# A helical minibinder against a BPSL0067 family protein

Our target was a BPSL0067 family protein from Burkholderiales, or possibly one domain of it, and our binder had 64 residues. Every structure and every change in binding described here was computed, and none was measured.

Target sequence: MSHIYARAAELDGEPLQGDGECVALVKTHTKVGATSGWRPEKTVKGDSTIRPGTVIATFENERYPNRSYGNHAAFYLGQDSKGIYVVEQWRSLRKVKKRHIPFRGKDRNGRYIDPSNNADAFSVVR

Starting design: DFAFLDRMSDEQLVMFFDHNFARVMNNKDDPNAERKRREMMRMLRELARKHPEAFRAFLRRLLQ

Predicted starting complex, target first:
Amino acid sequence: MSHIYARAAELDGEPLQGDGECVALVKTHTKVGATSGWRPEKTVKGDSTIRPGTVIATFENERYPNRSYGNHAAFYLGQDSKGIYVVEQWRSLRKVKKRHIPFRGKDRNGRYIDPSNNADAFSVVR
Amino acid sequence: DFAFLDRMSDEQLVMFFDHNFARVMNNKDDPNAERKRREMMRMLRELARKHPEAFRAFLRRLLQ
């Protein structure tokens, strides 16, 4: 079951929510729960059925990553041939902002290049 | 060894550190916080050594 905040696009420009990190934004506006319970439902790239406002995140080995980088969560707004549109936050952004995140593919070891900034790395959070 | 940093442009490197640094350094409730802080500092040292323009740009964002 996906987690959707239908008014997510309206968050653009708002003050940072909660502790100002990316997870706090999606937890403030949905019942998505703790990151340790997050699981991927479907890959975002190329899927036209994902509703705007759906919580998406990066995953490694079917889990939200637990390391110093590569872990990001946001509200999905849409996609084009070059990437995805999200609304998101992190502390140094100082505000909730919209962003276009490009598709950047994988390295030769099959790992997503810079997952938090790579649209290929995102899946719907179940 | 953070060879993946060498595959990024200066702009991508700034975004990478801008995205992750404060979260890692300020998260006191994470049972893995010390390990993550050490990892972040190692990556930052690599940035300063190999990509000094990106390092300076990141510091400017951090201090604004």

The binder began with its second helix lying across a surface made mostly of target loops. From that helix, M15 and H19 packed against the target's W90, D18 hydrogen-bonded to W90 and S92, and R23 reached E21, S68 and N71. The binder's F4, F16, N20 and M43 gathered around the target's Y69, while K36 and E39, on helix 3, met the neighbouring N66 to S68 stretch.

Replacements, always in the binder, were made step by step on the working design, meaning the best one so far.

## Around the target's Y69 and R91

We began in helix 3 with E34A+M43K, which was expected to reduce affinity sharply. E34 had made no lasting contact, whereas M43 had rested against the target's Y69, and the variant could not be placed with confidence. A charged lysine may suit that aromatic ring less well than methionine, though losing E34 could also have mattered.

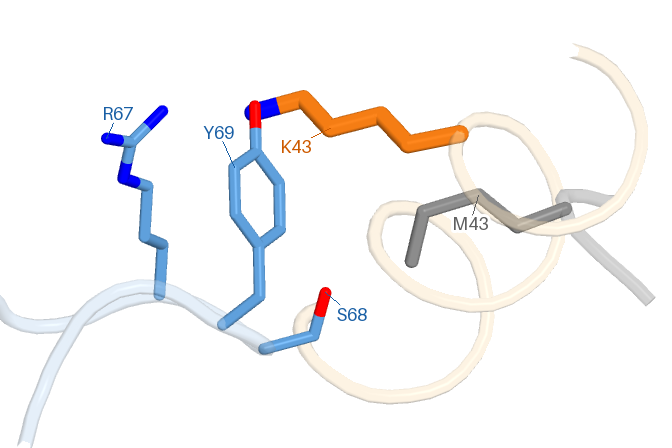
M43K near the target's R67, S68 and Y69, with the variant laid onto the earlier pose, the old side chain gray, the new one orange and target residues blue. Each close-up shows one of several predicted models, with close polar atoms joined by dashes; only those that persist from model to model count as bonds in the text.

N20F+A22D, in helix 2, gave a poorer predicted binder. N20 had packed on the target's Y69, and A22 had grazed its E21. No reliable pose emerged, so we could only speculate that phenylalanine crowded the tyrosine or that aspartate sat badly near another acid.

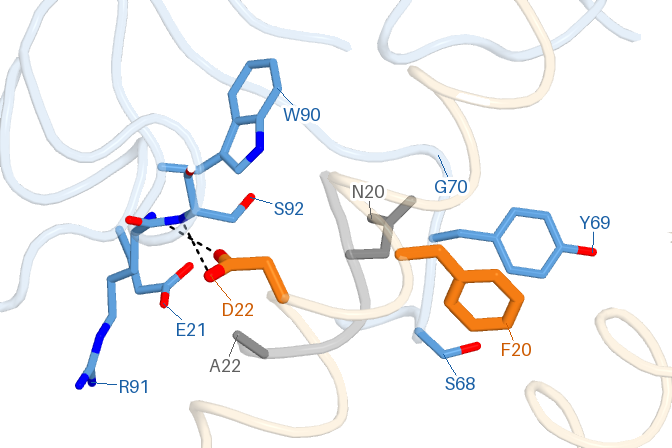
N20F+A22D with target residues including E21, Y69 and R91.

Further along helix 2, N26E left predicted affinity about where it was. The asparagine had only brushed the target's R91, and glutamate formed a salt bridge with it. Meanwhile, the binder's R23 lost its hydrogen bond to the target's S68 backbone, perhaps offsetting the gain. We kept the starting design.

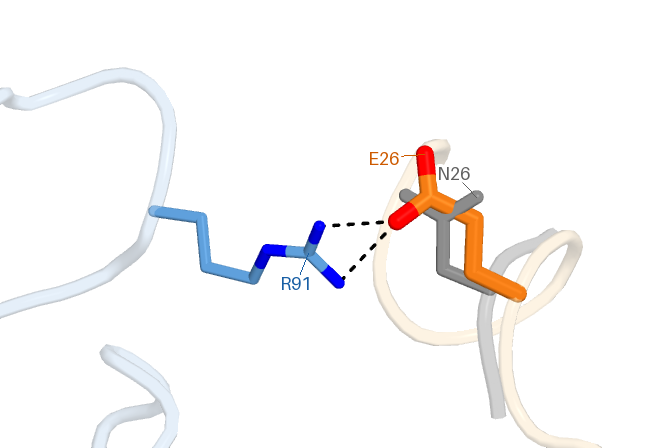
N26E beside the target's R91.

With F16R, also in helix 2, the expected loss of affinity was large. Phenylalanine had packed against the target's Y69, and with arginine the binder's position became uncertain. Since this replacement came alone, it suggested that the site needed an uncharged, probably aromatic, packing surface.

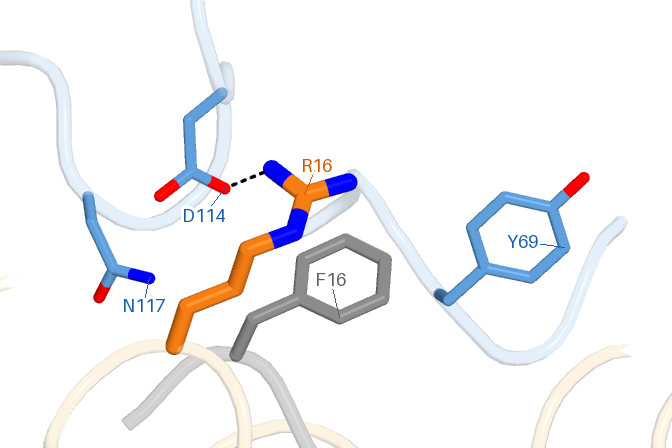
F16R with the target's Y69, D114 and N117.

## The flanks and the face toward W90

R7Q+N32D was expected to enhance affinity, and it became the working design. In helix 1, R7 had formed a salt bridge with the target's D107 but also lay near the positive R108. Neutral glutamine shed both interactions, just touching D107 and I113. In a binder loop, D32 turned a glancing contact with the target's N66 into a hydrogen bond, and elsewhere F16 gained packing on the target's D114. Either replacement might have been responsible.

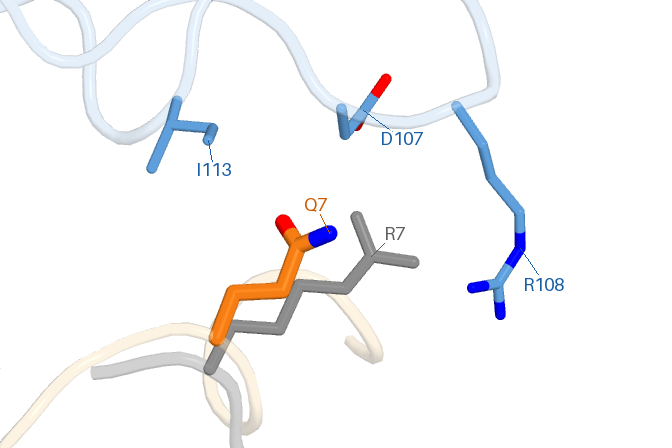
R7Q with the target's D107, R108 and I113.

F16E+E39D produced a much poorer predicted binder, with no dependable pose. F16 had packed on the target's Y69 and D114, and E39, in helix 3, had hydrogen-bonded to its S68. An acid beside D114 was plausibly unfavourable, and a second charged residue at 16 fitted the earlier result, but shortening residue 39 may have contributed.

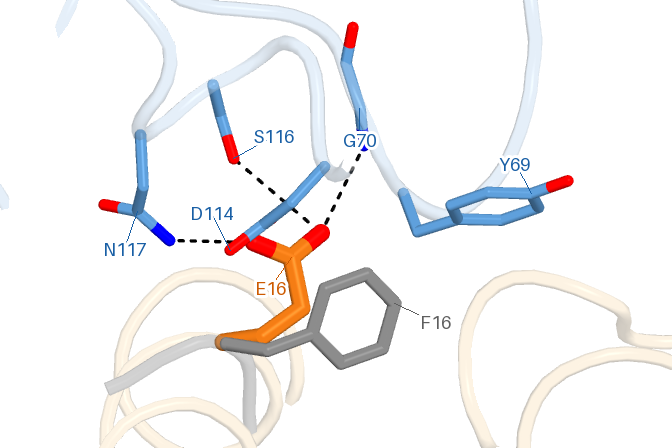
F16E with target residues including Y69, D114 and N117.

Trimming helix 2 with M15A lowered predicted affinity. Methionine had lain against the target's W90, while alanine merely grazed N117. The binder's D18 also lost its hydrogen bond to W90, and new packing of E39 on the target's Y69 apparently did not compensate. The tryptophan seemed to need a longer nonpolar partner.

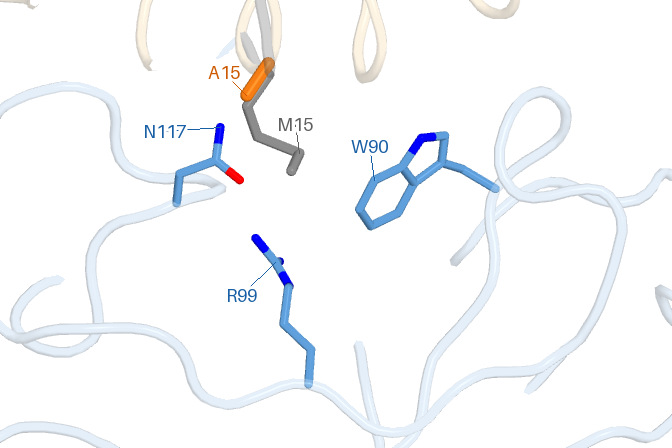
M15A with the target's W90, R99 and N117.

Another helix 2 pair, D18S+R23F, was expected to reduce affinity. D18 had hydrogen-bonded to the target's W90 and S92, but serine hardly reached S92. R23 had packed on the target's E21 and bonded to N71 and the S68 backbone, whereas phenylalanine only packed on N71. The binder's N26 gained contact with the target's R91, but two polar anchors had gone together, and we could not separate their costs.

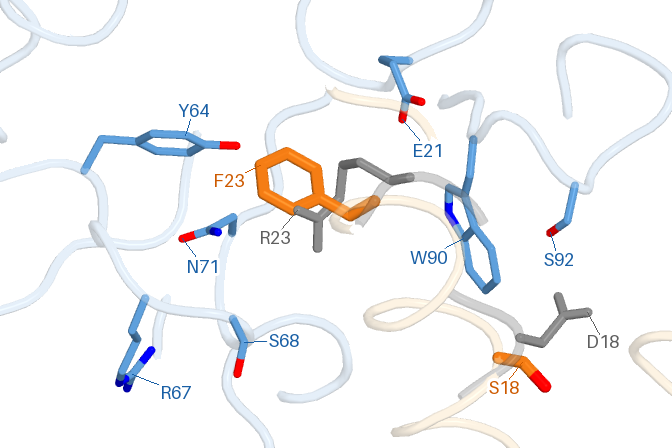
D18S+R23F with target residues including E21, S68, N71, W90 and S92.

The loop replacement D32E made no appreciable difference to predicted affinity, so aspartate stayed. The longer acid gave up the hydrogen bond to the target's N66 for a faint touch, and the binder's R23 lost its bond to the target's S68 backbone. Neither bond appeared indispensable.

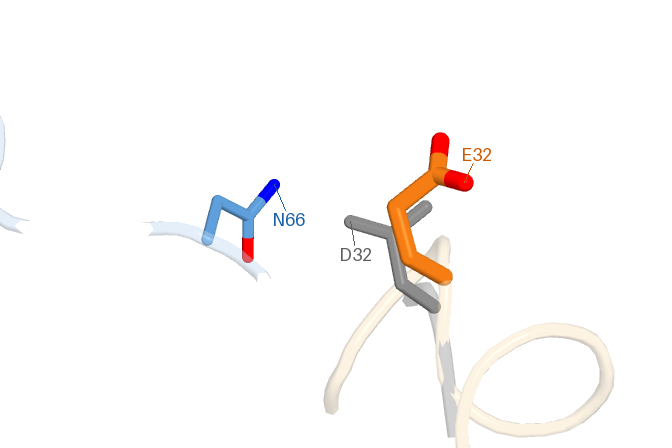
D32E beside the target's N66.

Back in helix 2, D18L made a poorer predicted binder. Leucine, whose side chain cannot hydrogen-bond, lost aspartate's links to the target's W90 and S92 and only skimmed S92. The binder's M15 also came away from the target's W90, and H19 from its H72. We inferred that D18 helped seat this whole stretch of helix.

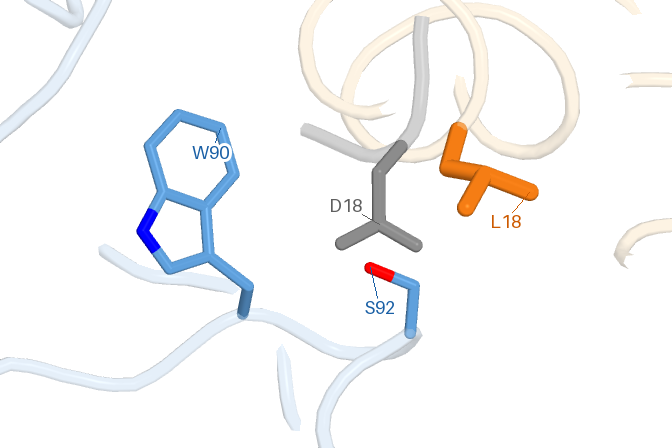
D18L with the target's W90 and S92.

## The middle of helix 2 and the binder's tail

A22L yielded a better predicted binder and was carried forward. Alanine had held no consistent contact from this spot in helix 2, but leucine reached the target's R91 and packed against it. Arginine has a hydrocarbon stem beneath its charged tip, which probably offered leucine a useful surface.

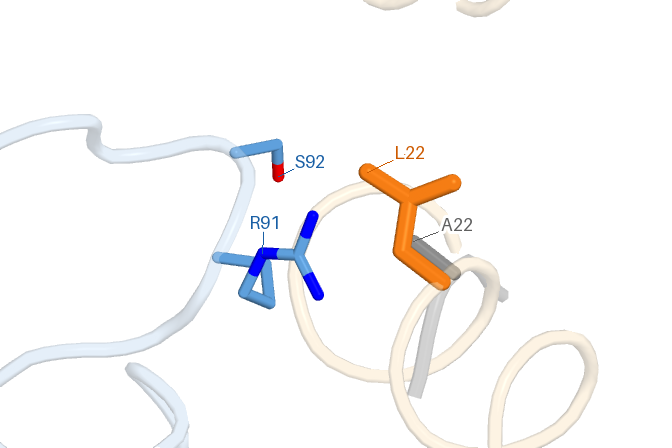
A22L with the target's R91 and S92.

For R23L+N26F, in the same helix, predicted affinity fell. Leucine still packed on the target's E21 but lost arginine's hydrogen bonds to S68 and N71. Phenylalanine packed on the target's R91, where N26 had made no regular contact. The added packing may have been too little to repay the missing polar network.

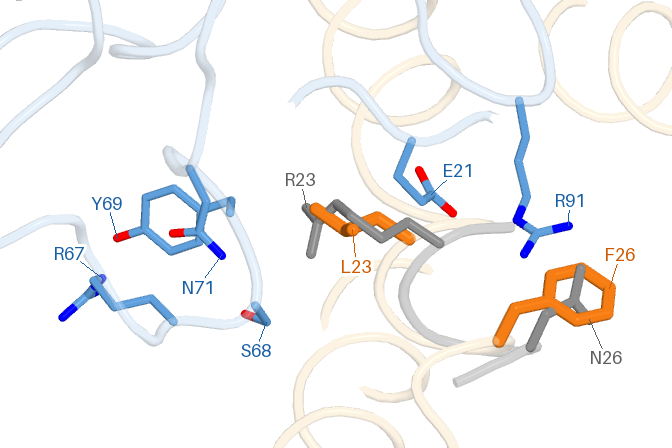
R23L+N26F with target residues including E21, S68, N71 and R91.

H19Q, at the centre of helix 2, was expected to enhance affinity and joined the working design. Histidine had bonded to the target's H72 and N117 and packed on H72, W90 and S116. Glutamine retained only the W90 packing and the N117 bond, while the binder's Q7 settled against the target's I113. The contacts did not readily explain the gain, though a flexible amide might fit more comfortably than a rigid ring.

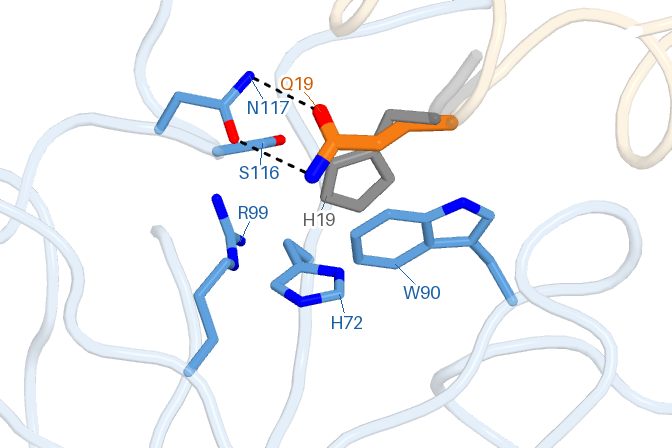
H19Q with target residues including H72, W90, S116 and N117.

At the binder's C terminus, Q64N was neither a better nor a poorer predicted binder, and we retained glutamine. A backbone hydrogen bond to the target's R94 faded to a light touch, while the binder's K36 gained packing on the target's S68. The tail seemed to contribute little.

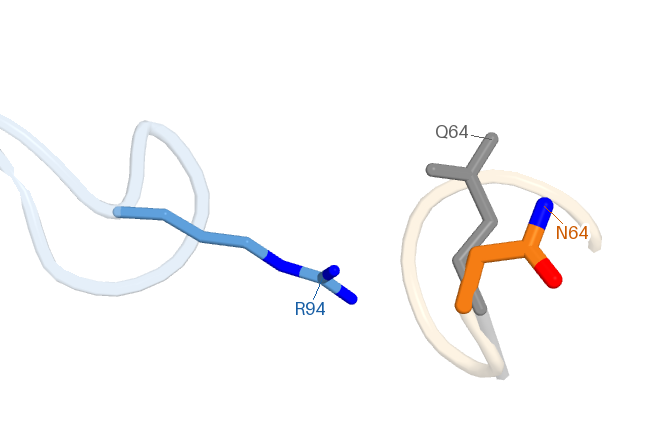
Q64N beside the target's R94.

L22E+R23Q, in helix 2, was expected to reduce affinity. Glutamate kept leucine's packing on the target's R91 and added a salt bridge. Glutamine still leaned on the target's E21 but lacked R23's hydrogen bonds to E21, S68 and N71. Among smaller shifts, the binder's Q7 left the target's I113. As with N26E, a salt bridge to R91 did not guarantee improvement, although here the change at 23 may have hidden a benefit.

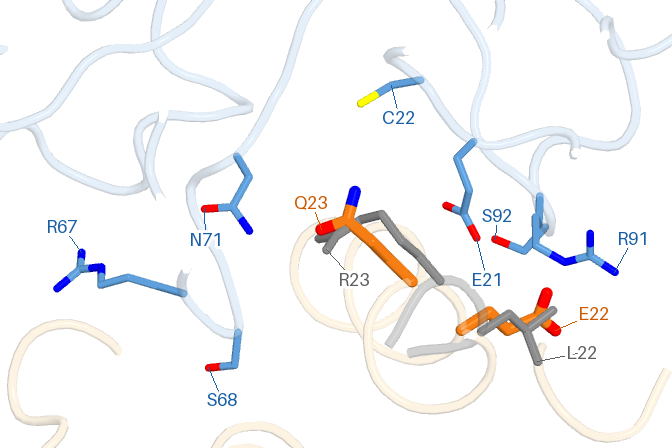
L22E+R23Q with target residues including E21, S68, N71 and R91.

## The W90 surface and the N66 to Y69 loop

Q19Y+K36E brought a steep drop in expected affinity. Q19 had packed on the target's W90 and bonded to N117, and K36, in helix 3, had bonded to its N66 and packed on N66 and R67. The variant had no trustworthy pose. Tyrosine may have been too bulky, or the charge reversal at 36 may have unsettled the interface.

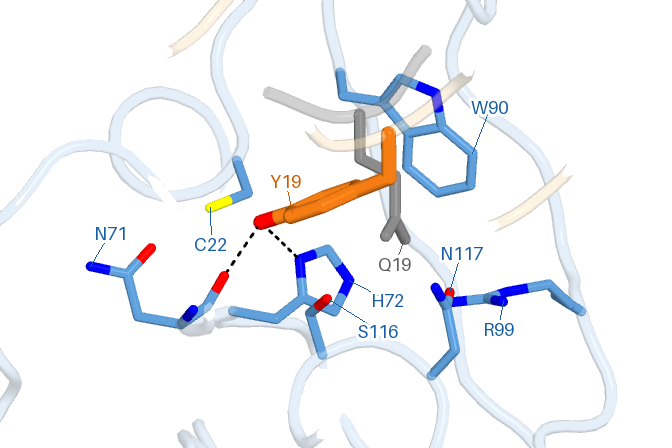
Q19Y with target residues including H72, W90 and N117.

A poorer predicted binder also came from E39D+L62G. E39 had bonded to both the side chain and the backbone of the target's S68, which the shorter aspartate scarcely reached. In helix 4, L62 had only brushed the target's R94, and glycine lost even that. The binder's Q7 and R23 each shed a contact too. Lost reach was one plausible cause, and glycine's tendency to loosen helices was another.

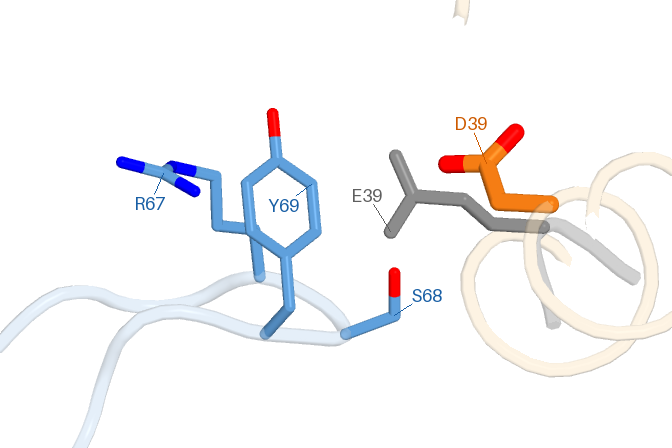
E39D with the target's R67, S68 and Y69.

D18Y, in helix 2, was expected to reduce affinity. Tyrosine packed on the target's S92 in place of aspartate's hydrogen bonds to W90 and S92. The binder's R23 gained contacts with the target's N71, but L22 shifted from R91 to S92, M15 lost W90 and Q7 lost I113. As with leucine, a bulkier residue at 18 seemed to disturb its neighbours.

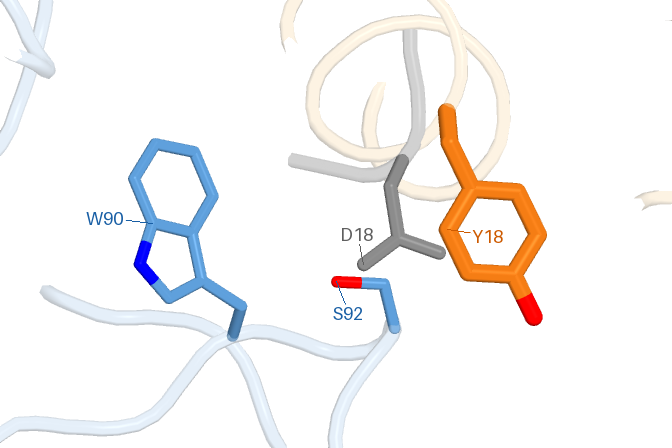
D18Y with the target's W90 and S92.

Q19R+E39K was a far poorer predicted binder. In helix 2, arginine kept the packing on the target's W90 and engaged N71 and H72, but dropped glutamine's bond to N117. In helix 3, lysine lost both bonds to the target's S68 and only grazed Y69. Despite a few new contacts elsewhere, the binder's L22 left the target's R91 and Q7 left I113. Two added positive charges may have suited this arginine-rich surface badly, but neither was tested alone.

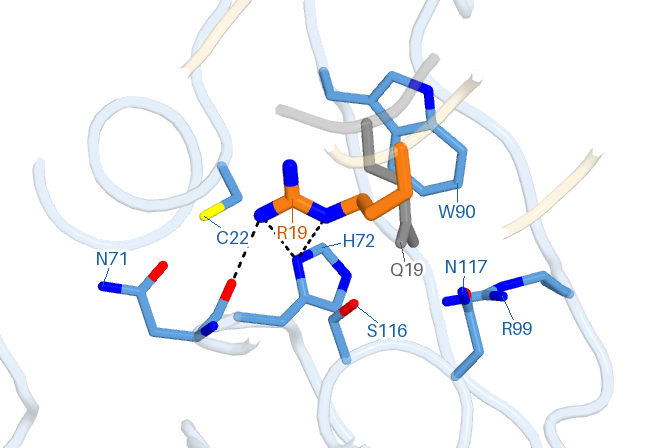
Q19R with target residues including N71, H72, W90 and N117.

## The resulting interface

The best design overall carried R7Q+H19Q+A22L+N32D. It was a far better predicted binder than the starting design, and its interface was modelled with confidence.

Final design: DFAFLDQMSDEQLVMFFDQNFLRVMNNKDDPDAERKRREMMRMLRELARKHPEAFRAFLRRLLQ

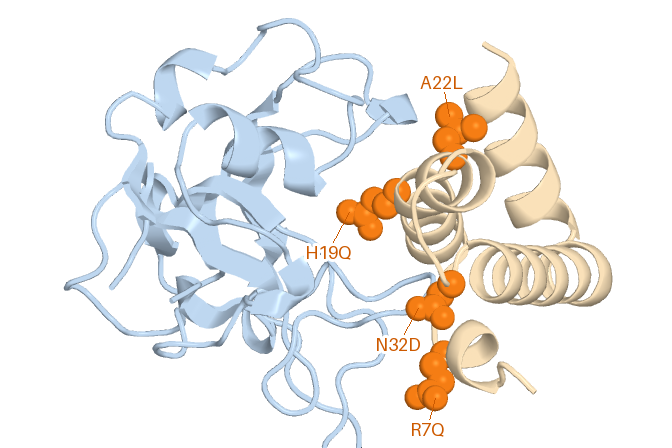
The whole final complex, with the target pale blue, the binder pale orange and the side chains that differ from the start as orange spheres.

The predictions favoured a binder anchored through helix 2, with nonpolar packing from F16 on the target's Y69, M15 on W90 and L22 on R91. Between these, they favoured compact or flexible polar residues: aspartate at 18, bonding to the target's W90 and S92, and glutamine at 19, bonding to N117.

They also favoured keeping the binder's R23, E39, K36 and M43 against the target's N66 to N71 loop, though these were only ever replaced in pairs with other changes. Q7 and D32 likewise earned their place together, while positions 26 and 64 tolerated the single replacements tried.

The changes to avoid, by these predictions, were charge at 16, truncation at 15, bulk at 18, and probably large side chains at 19 or the loss of arginine's hydrogen bonds at 23. An extra salt bridge alone was no assurance of better predicted binding.